The target was a bacterial DUF5615 domain-containing protein.

Target sequence: MSVSFLADENFRGYITRRLVADDVDIVRAQDVGLYAEPDPVVLRWAAEEGRVTLSHDFGTLPHYAYERARTGLAMPGVVMVPQSIPAGQAISDIHLLSECSLEGEFEGQVLYLPL

Starting minibinder sequence: NFAFLAKLNNPKLRRIGFKSRLYLKTGKGDPSELKEMVKEVLSEKDEIKKIFKESGASDEDFEEFMKLVEKVKKKLQ

This is the structural model for those sequences.
């Protein structure tokens, strides 16, 4: 099965809408009861749902993702997307991730765009 | 810049380009799969160039794709 995603609450909505229009499975944190929740709560939810997290938060999210992996907790993956990246490049990279990767392939990993 | 991969009208080539780029960027990938992908690309070079042209990709895009695959081949050795 292809990779599915969770977009954290600050993830650019235009990117999410374009990917959903192309049948990429993304849910938004604000739509699943994660509005304003701290990174550890978001990552725990993502792990329970088997979703890779999409985020612009280079400051804190990688630390908590690596902490989950280091302590043996499930961490399906995190994709760090710079705010400065052209939206089209982020869209095409994430679409390729979804198309070309299997569920679980990014366990314990933090990937940094652009690819 | 590998944004052209998404434009290719061939899912196999999109996957090959993606897996090659990911491998070079992260070291992630199955060596046996990567070796087969390299072998296939190098054996079908003319057909792949034709697919790039039909997808609206430039000659430069094709050359970048071939360089990408050659780098994977080198790293696998």
């Amino acid at each position: 099965m292809s990779v599915s995603f969770l977009a954290d609450e600050n993830f650019r909505g235009y990117i999410t809408r374009r990917l959903v229009a192309d049948d990429v499975d993304i849910v938004r944190a604000q739509d699943v009861g994660l509005y304003a929740e701290p990174d550890p709560v978001v990552l725990r939810w993502a792990a329970e749902e088997g979703r890779v997290t999409l985020s612009h938060d280079f400051g804190t999210l990688p630390h908590y993702a690596y902490e989950r992996a280091r302590t043996g907790l499930a961490m399906p993956g995190v994709v760090m997307v710079p705010q400065s990246i052209p939206a089209g490049q982020a869209i095409s990279d994430i679409h390729l991730l979804s198309e070309c990767s299997l569920e679980g392939e990014f366990e314990g990993q933090v990937l940094y765009l652009p690819l | 810049n590998f944004a052209f991969l998404a434009k290719l009208n061939n899912p196999k080539l999109r996957r090959i380009g993606f897996k090659s780029r990911l491998y070079l960027k992260t070291g992630k990938g199955d060596p046996s799969e990567l070796k087969e992908m390299v072998k296939e690309v190098l054996s079908e070079k003319d057909e792949i160039k034709k697919i790039f042209k039909e997808s609206g990709a430039s000659d430069e895009d094709f050359e970048e794709f071939m360089k990408l695959v050659e780098k994977v081949k080198k790293k696998l050795q």

All structures and outcomes below are model-based predictions, and none has been tested experimentally.

## Round 1: position 14

With lysine in place of Arg14, in the binder's second helix, the target was predicted to be engaged about as well as by the starting design. Arginine had lain against the target's Leu96 and Glu99 and formed a salt bridge with the latter. Lysine kept only the salt bridge, suggesting that the positive charge mattered more than the extra packing. The mutation was not kept.

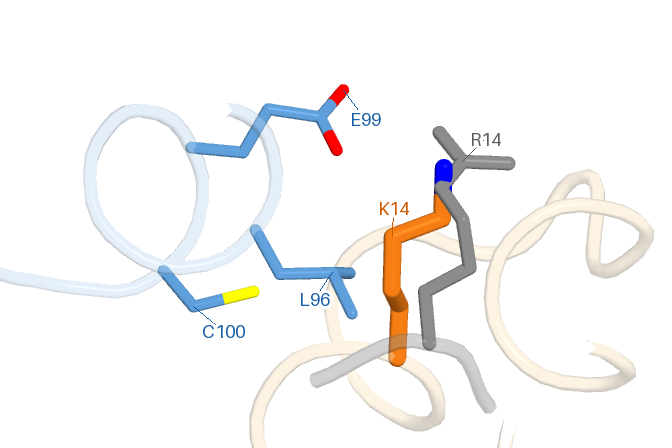
Lysine in place of Arg14 near the target's Leu96, Glu99 and Cys100, with the old side chain gray, the new one orange and target residues blue. Each close-up shows one of several predicted models, with close polar atoms joined by dashes; some don't hold up in repeat predictions, and the text doesn't count them.

## Round 2: positions 14 and 21

With glutamine in place of Arg14 and aspartate in place of Arg21, the binder's predicted affinity fell far below that of the starting design. The variant could not be placed reliably on the target. Neutral glutamine could not form a salt bridge with the target's Glu99, and aspartate removed the long side chain that had touched its Leu115 and hydrogen-bonded to that residue's backbone. Either loss may have contributed, and both mutations were dropped.

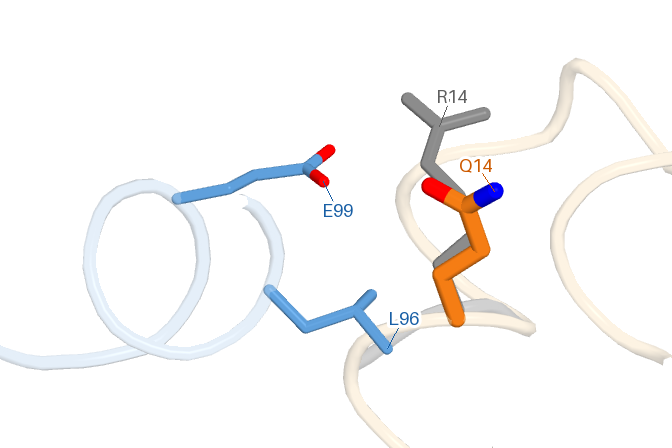
Glutamine in place of Arg14, laid onto the earlier design's pose, with the target's Leu96 and Glu99.

## Round 3: positions 25 and 28

Arginine in place of Lys25, in the second helix, and glutamate in place of Lys28, in the following loop, were compared with the starting design, which held the advantage in predicted binding. Like lysine, Arg25 touched the target's Leu115 and hydrogen-bonded to the backbone of its Tyr112 and Pro114. Position 28 still met the target's Gln109. The unchanged contacts did not explain the decline, and neither mutation was kept.

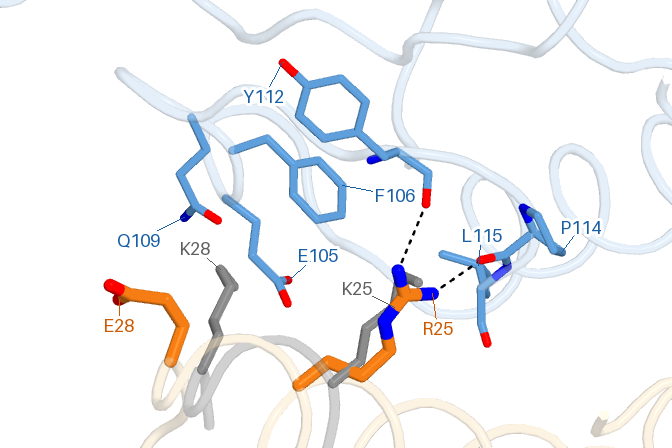
Arginine in place of Lys25 and glutamate in place of Lys28, with the target's Glu105, Phe106, Gln109, Tyr112, Pro114 and Leu115.

## Round 4: positions 2 and 42

Tyrosine in place of Phe2, near the binder's N-terminus, and glutamate in place of Leu42, in its third helix, pushed predicted binding upward. Neither original residue had made steady contact, and of the new ones only Tyr2 grazed the target, at Leu115. Elsewhere, the binder's Ala6 gained contact with the target's Ser92 and Leu96, and its Leu22 with Phe106, while its Leu5 eased away from Leu96. The benefit may therefore have come from a shift in seating. Both mutations were carried forward in the best design so far.

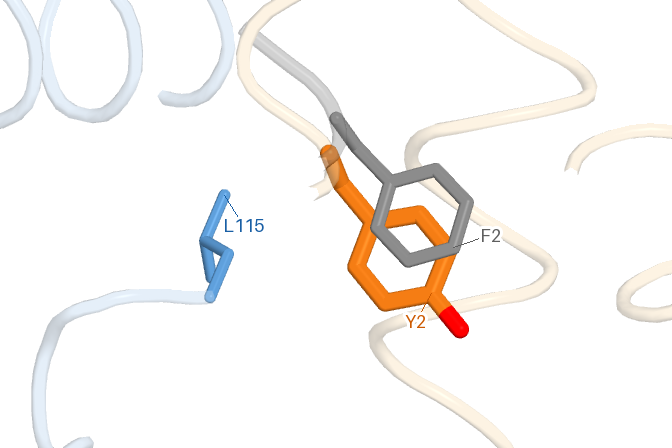
Tyrosine in place of Phe2, with the target's Leu115.

## Round 5: positions 19 and 21

With tyrosine in place of Lys19 and lysine in place of Arg21, both in the second helix, the target was predicted to be engaged far worse than by the best design so far. No dependable binding pose emerged. Tyrosine removed the charge that had paired with the target's Glu105, while lysine lacked arginine's reach and range of hydrogen bonds beside the target's Leu115. The effects could not be separated, and both mutations were discarded.

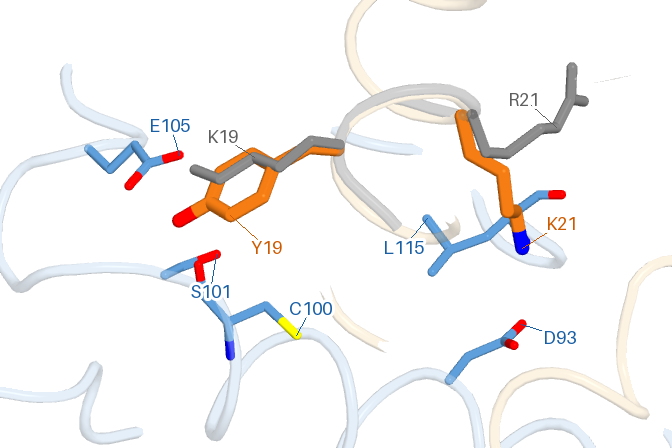
Lysine in place of Arg21 and tyrosine in place of Lys19, laid onto the earlier design's pose, with the target's Asp93, Cys100, Ser101, Glu105 and Leu115.

## Round 6: positions 5 and 25

With glutamate in place of Leu5, in the first helix, and phenylalanine in place of Lys25, modelled affinity fell steeply, and the binder's position became uncertain. Lys25 had rested against the target's Leu111 and Leu115 while hydrogen-bonding to the backbone of Tyr112 and Pro114, bonds that a phenyl ring cannot donate. Glutamate also put a charge where leucine had brushed the target's hydrophobic Leu96. Either could have been costly, and neither was kept.

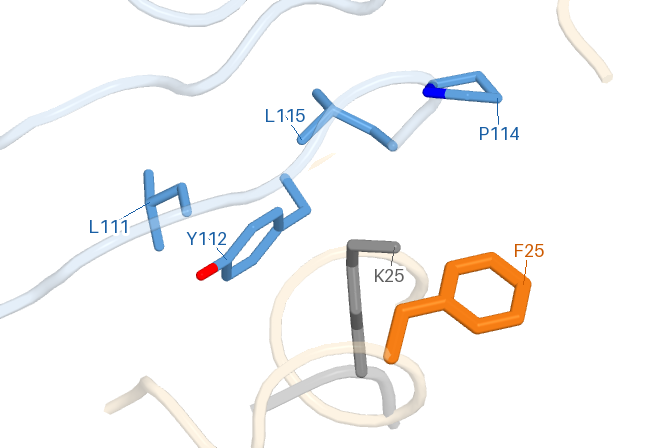
Phenylalanine in place of Lys25, with the target's Leu111, Tyr112, Pro114 and Leu115.

## Round 7: positions 14 and 18

Lysine in place of Arg14 and tyrosine in place of Phe18, both in the second helix, were set against the best design so far, which kept a large advantage in predicted binding. Lys14 preserved the salt bridge to the target's Glu99. Tyr18 retained phenylalanine's contacts with the target's Leu96, Leu97, Cys100 and Leu115 and added a hydrogen bond to Ser101. However, the binder's Ala6 and Leu22 lost their contacts, although its Leu5 regained Leu96. Since Lys14 alone had been tolerated, tyrosine was the likelier cause. Both were dropped.

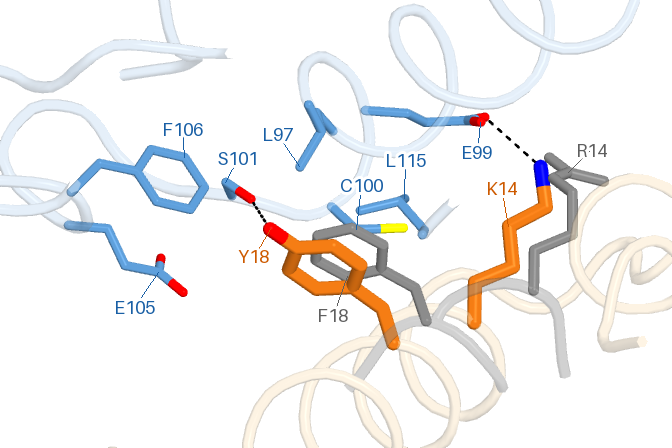
Tyrosine in place of Phe18 and lysine in place of Arg14, with the target's Leu97, Glu99, Cys100, Ser101, Glu105, Phe106 and Leu115.

## Round 8: positions 25 and 26

Histidine in place of Lys25 and isoleucine in place of Thr26, at the end of the second helix, pushed predicted binding sharply downward. No convincing complex was modelled. Histidine may have been too short and rigid to reproduce lysine's bonds to the backbone of the target's Tyr112 and Pro114. Threonine had only skimmed the target's Leu111, and the effect of the bulkier isoleucine remained unknown. Neither mutation was kept.

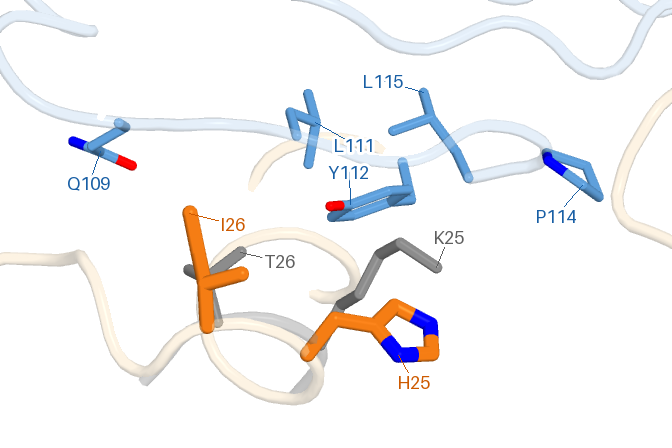
Histidine in place of Lys25 and isoleucine in place of Thr26, laid onto the earlier design's pose, with the target's Gln109, Leu111, Tyr112, Pro114 and Leu115.

## Round 9: positions 19 and 28

With leucine in place of Lys19 and phenylalanine in place of Lys28, the target was expected to be engaged worse than by the best design so far. Phe28 spread across the target's Glu105, Phe106 and Gln109, whereas lysine had reached only Gln109. Leu19 gave up the salt bridge to Glu105, which the binder's Arg15 took over, and the binder's Ala6 and Arg14 left the target's Leu96. These losses may have outweighed the ring's broader contact. The pair was set aside.

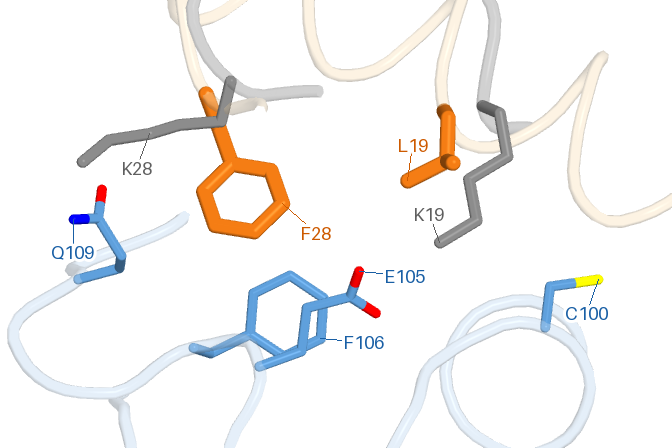
Phenylalanine in place of Lys28 and leucine in place of Lys19, with the target's Cys100, Glu105, Phe106 and Gln109.

## Round 10: positions 26 and 28

With asparagine in place of Thr26 and phenylalanine in place of Lys28, the binder's computed affinity rose. Asn26 sat more fully against the target's Leu111 than threonine had and hydrogen-bonded to the backbone of Tyr112, a good use of an amide beside a strand. Phe28 again covered the target's Glu105, Phe106 and Gln109, this time with the binder's Lys19 still present. The binder's Arg21 also gained a salt bridge to the target's Asp93, while its Ala6 lost contact. Neither mutation could be credited alone, and both were carried forward.

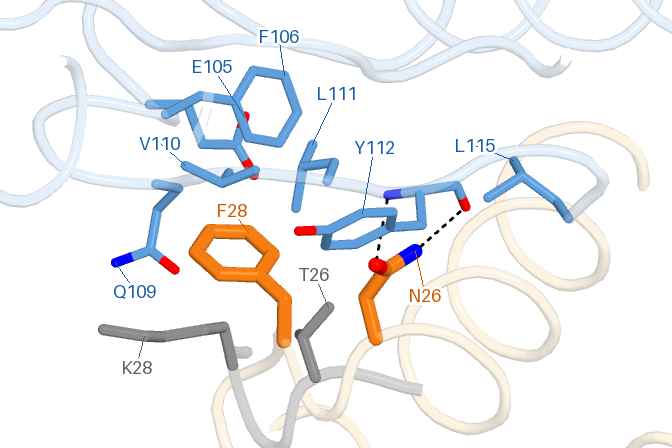
Phenylalanine in place of Lys28 and asparagine in place of Thr26, with the target's Glu105, Phe106, Gln109, Val110, Leu111, Tyr112 and Leu115.

## Round 11: positions 14 and 25

When lysine in place of Arg14 and arginine in place of Lys25 were weighed against the best design so far, the variant was at a disadvantage in predicted binding. Lys14 held the salt bridge to the target's Glu99. Arg25 kept lysine's hydrogen bond to the backbone of the target's Pro114 and added packing against that proline. The contacts offered no clear explanation, although Arg25 had now appeared in two variants predicted to be weaker. Both mutations were dropped.

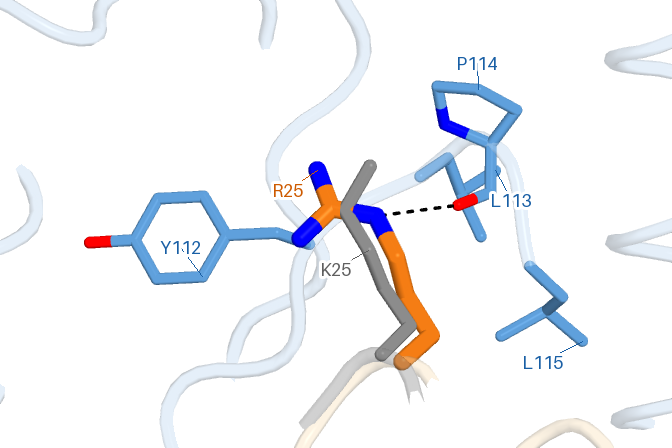
Arginine in place of Lys25, with the target's Tyr112, Leu113, Pro114 and Leu115.

## Round 12: positions 10 and 21

Serine in place of Asn10, in a binder loop, and alanine in place of Arg21 pushed predicted binding upward. Position 10 made no lasting contact before or after. Ala21 gave up the salt bridge to the target's Asp93 but still touched Leu115. The binder's Tyr2 and Leu22 now also lay against Leu115, and its Phe28 reached the target's Leu111. A small side chain may have let the surrounding hydrophobic surfaces close together, though a contribution from serine could not be excluded. Both mutations were carried forward.

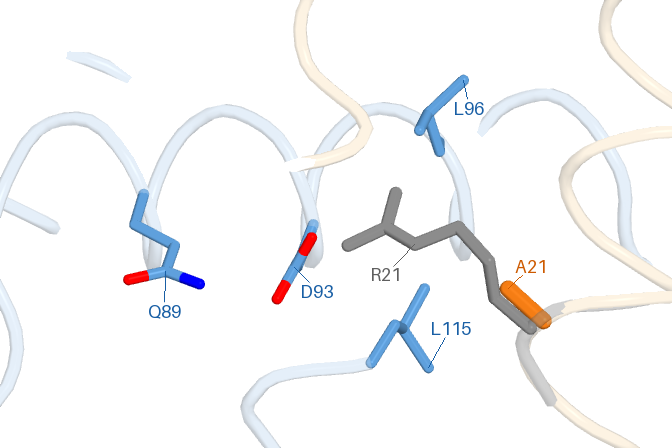
Alanine in place of Arg21, with the target's Gln89, Asp93, Leu96 and Leu115.

## Round 13: position 18

With tyrosine in place of Phe18 as the only mutation, the target was predicted to be engaged far worse than by the best design so far. The ring kept its hydrophobic partners and again hydrogen-bonded to the target's Ser101. Yet the binder's Leu22 lost the target's Phe106 and Leu115, and its Phe28 lost Leu111. Accommodating the hydroxyl probably displaced the helix, at a cost that one hydrogen bond did not repay. Phenylalanine stayed.

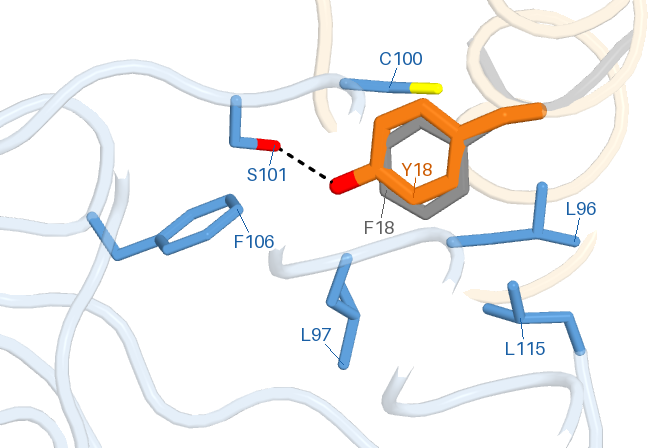
Tyrosine in place of Phe18, with the target's Leu96, Leu97, Cys100, Ser101, Phe106 and Leu115.

## Round 14: positions 19 and 22

With aspartate in place of Lys19 and phenylalanine in place of Leu22, both in the second helix, expected affinity fell a long way. The model found no trustworthy arrangement for the complex. Aspartate would set a negative charge against the target's Glu105, formerly a salt-bridge partner. Phenylalanine may also have overfilled the space that leucine occupied among the target's Phe106, Leu111 and Leu115. Neither was kept.

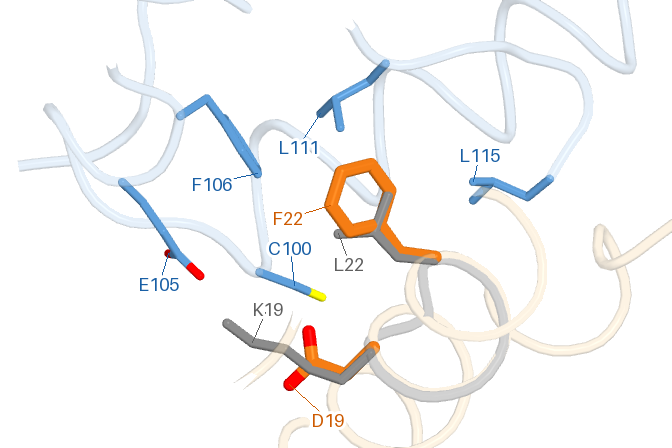
Phenylalanine in place of Leu22 and aspartate in place of Lys19, laid onto the earlier design's pose, with the target's Cys100, Glu105, Phe106, Leu111 and Leu115.

## Round 15: positions 18 and 25

Against a variant with arginine in place of Phe18 and glutamate in place of Lys25, the best design so far led by a wide margin in predicted binding. The variant's placement was unresolved. Arginine would bring a charge into the hydrophobic patch formed by the target's Leu96, Leu97, Cys100 and Leu115, and glutamate could not donate lysine's hydrogen bond to the backbone of its Pro114. Either might have sufficed, and both were discarded.

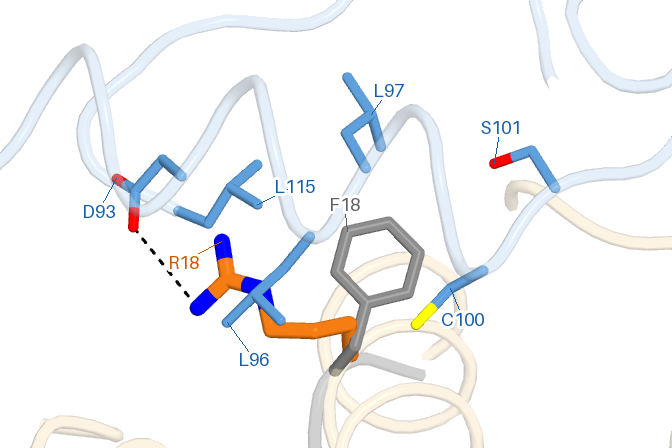
Arginine in place of Phe18, with the target's Asp93, Leu96, Leu97, Cys100, Ser101 and Leu115.

## Round 16: positions 5 and 26

Arginine in place of Leu5 and histidine in place of Asn26 drove modelled binding steeply downward. Arg5 still touched the target's Leu96. His26 remained against the target's Leu111 but lost asparagine's packing and backbone hydrogen bond with Tyr112. The binder's Tyr2 and Ala21 also left the target's Leu115, while its Arg15 gained a salt bridge to Glu105. Losing the hold on the strand was a plausible cause, though Arg5 may have shared in it. Neither was kept.

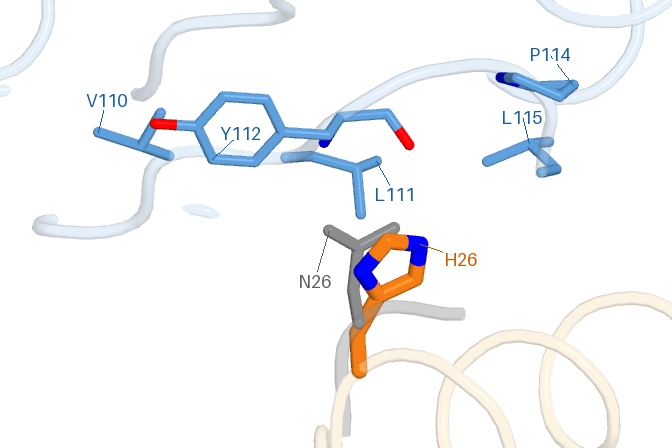
Histidine in place of Asn26, with the target's Val110, Leu111, Tyr112, Pro114 and Leu115.

## Round 17: position 6

With leucine in place of Ala6, in the first helix, the target was predicted to be engaged better than by the best design so far. Alanine's contact had come and gone in earlier rounds and was by now absent. The longer leucine reached Ser92, His95 and Leu96 along a target helix, and this added packing apparently outweighed the binder's Leu22 slipping off the target's Leu115. The mutation was kept.

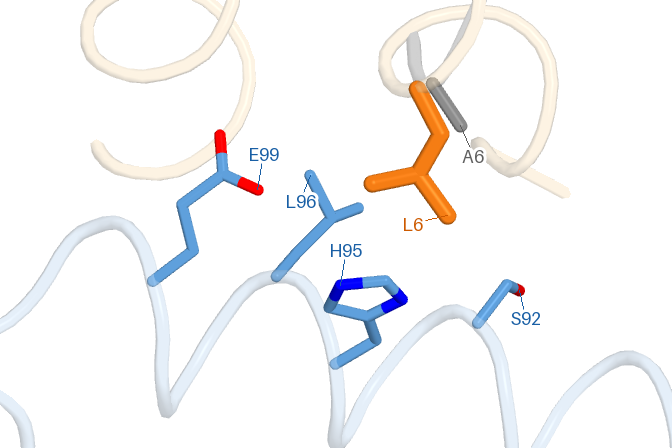
Leucine in place of Ala6, with the target's Ser92, His95, Leu96 and Glu99.

## The resulting design

The round 17 variant was the best overall, with a confidently modelled interface and far better predicted binding than the starting design. It carried the new residues Tyr2, Leu6, Ser10, Ala21, Asn26, Phe28 and Glu42.

Final sequence: NYAFLLKLNSPKLRRIGFKSALYLKNGFGDPSELKEMVKEVESEKDEIKKIFKESGASDEDFEEFMKLVEKVKKKLQ

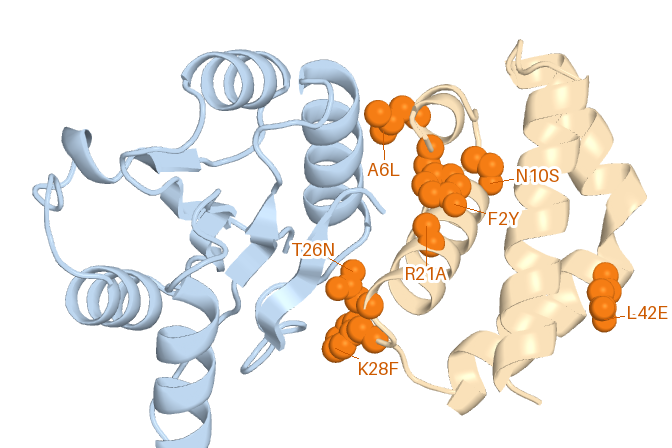
The whole final complex, with the target pale blue, the binder pale orange and the side chains that differ from the start as orange spheres.

## What the target wants from a binder

The predictions favored a hydrophobic center, with the binder's Phe18 against the target's Leu96, Leu97, Cys100 and Leu115, and its Leu22 against Phe106 and Leu111. Around this, they favored leucines at binder positions 5 and 6 to cover the target's Leu96, a small residue at 21 with Tyr2 beside its Leu115, and an aromatic ring at 28 over its Phe106.

At the rim, they favored positive charges at binder positions 14 and 19, facing the target's Glu99 and Glu105, and the hydrogen-bond donors Lys25 and Asn26, facing the backbone of its Pro114 and Tyr112.

The clearest thing to avoid was a hydroxyl on the binder's ring at 18. Variants that put a charge at 5 or 18, removed the positive charge at 14 or 19, enlarged Leu22, or replaced Lys25 or Asn26 were also predicted to bind worse. Those changes all came in pairs, so the evidence for each was less direct, as it was for every retained mutation except Leu6.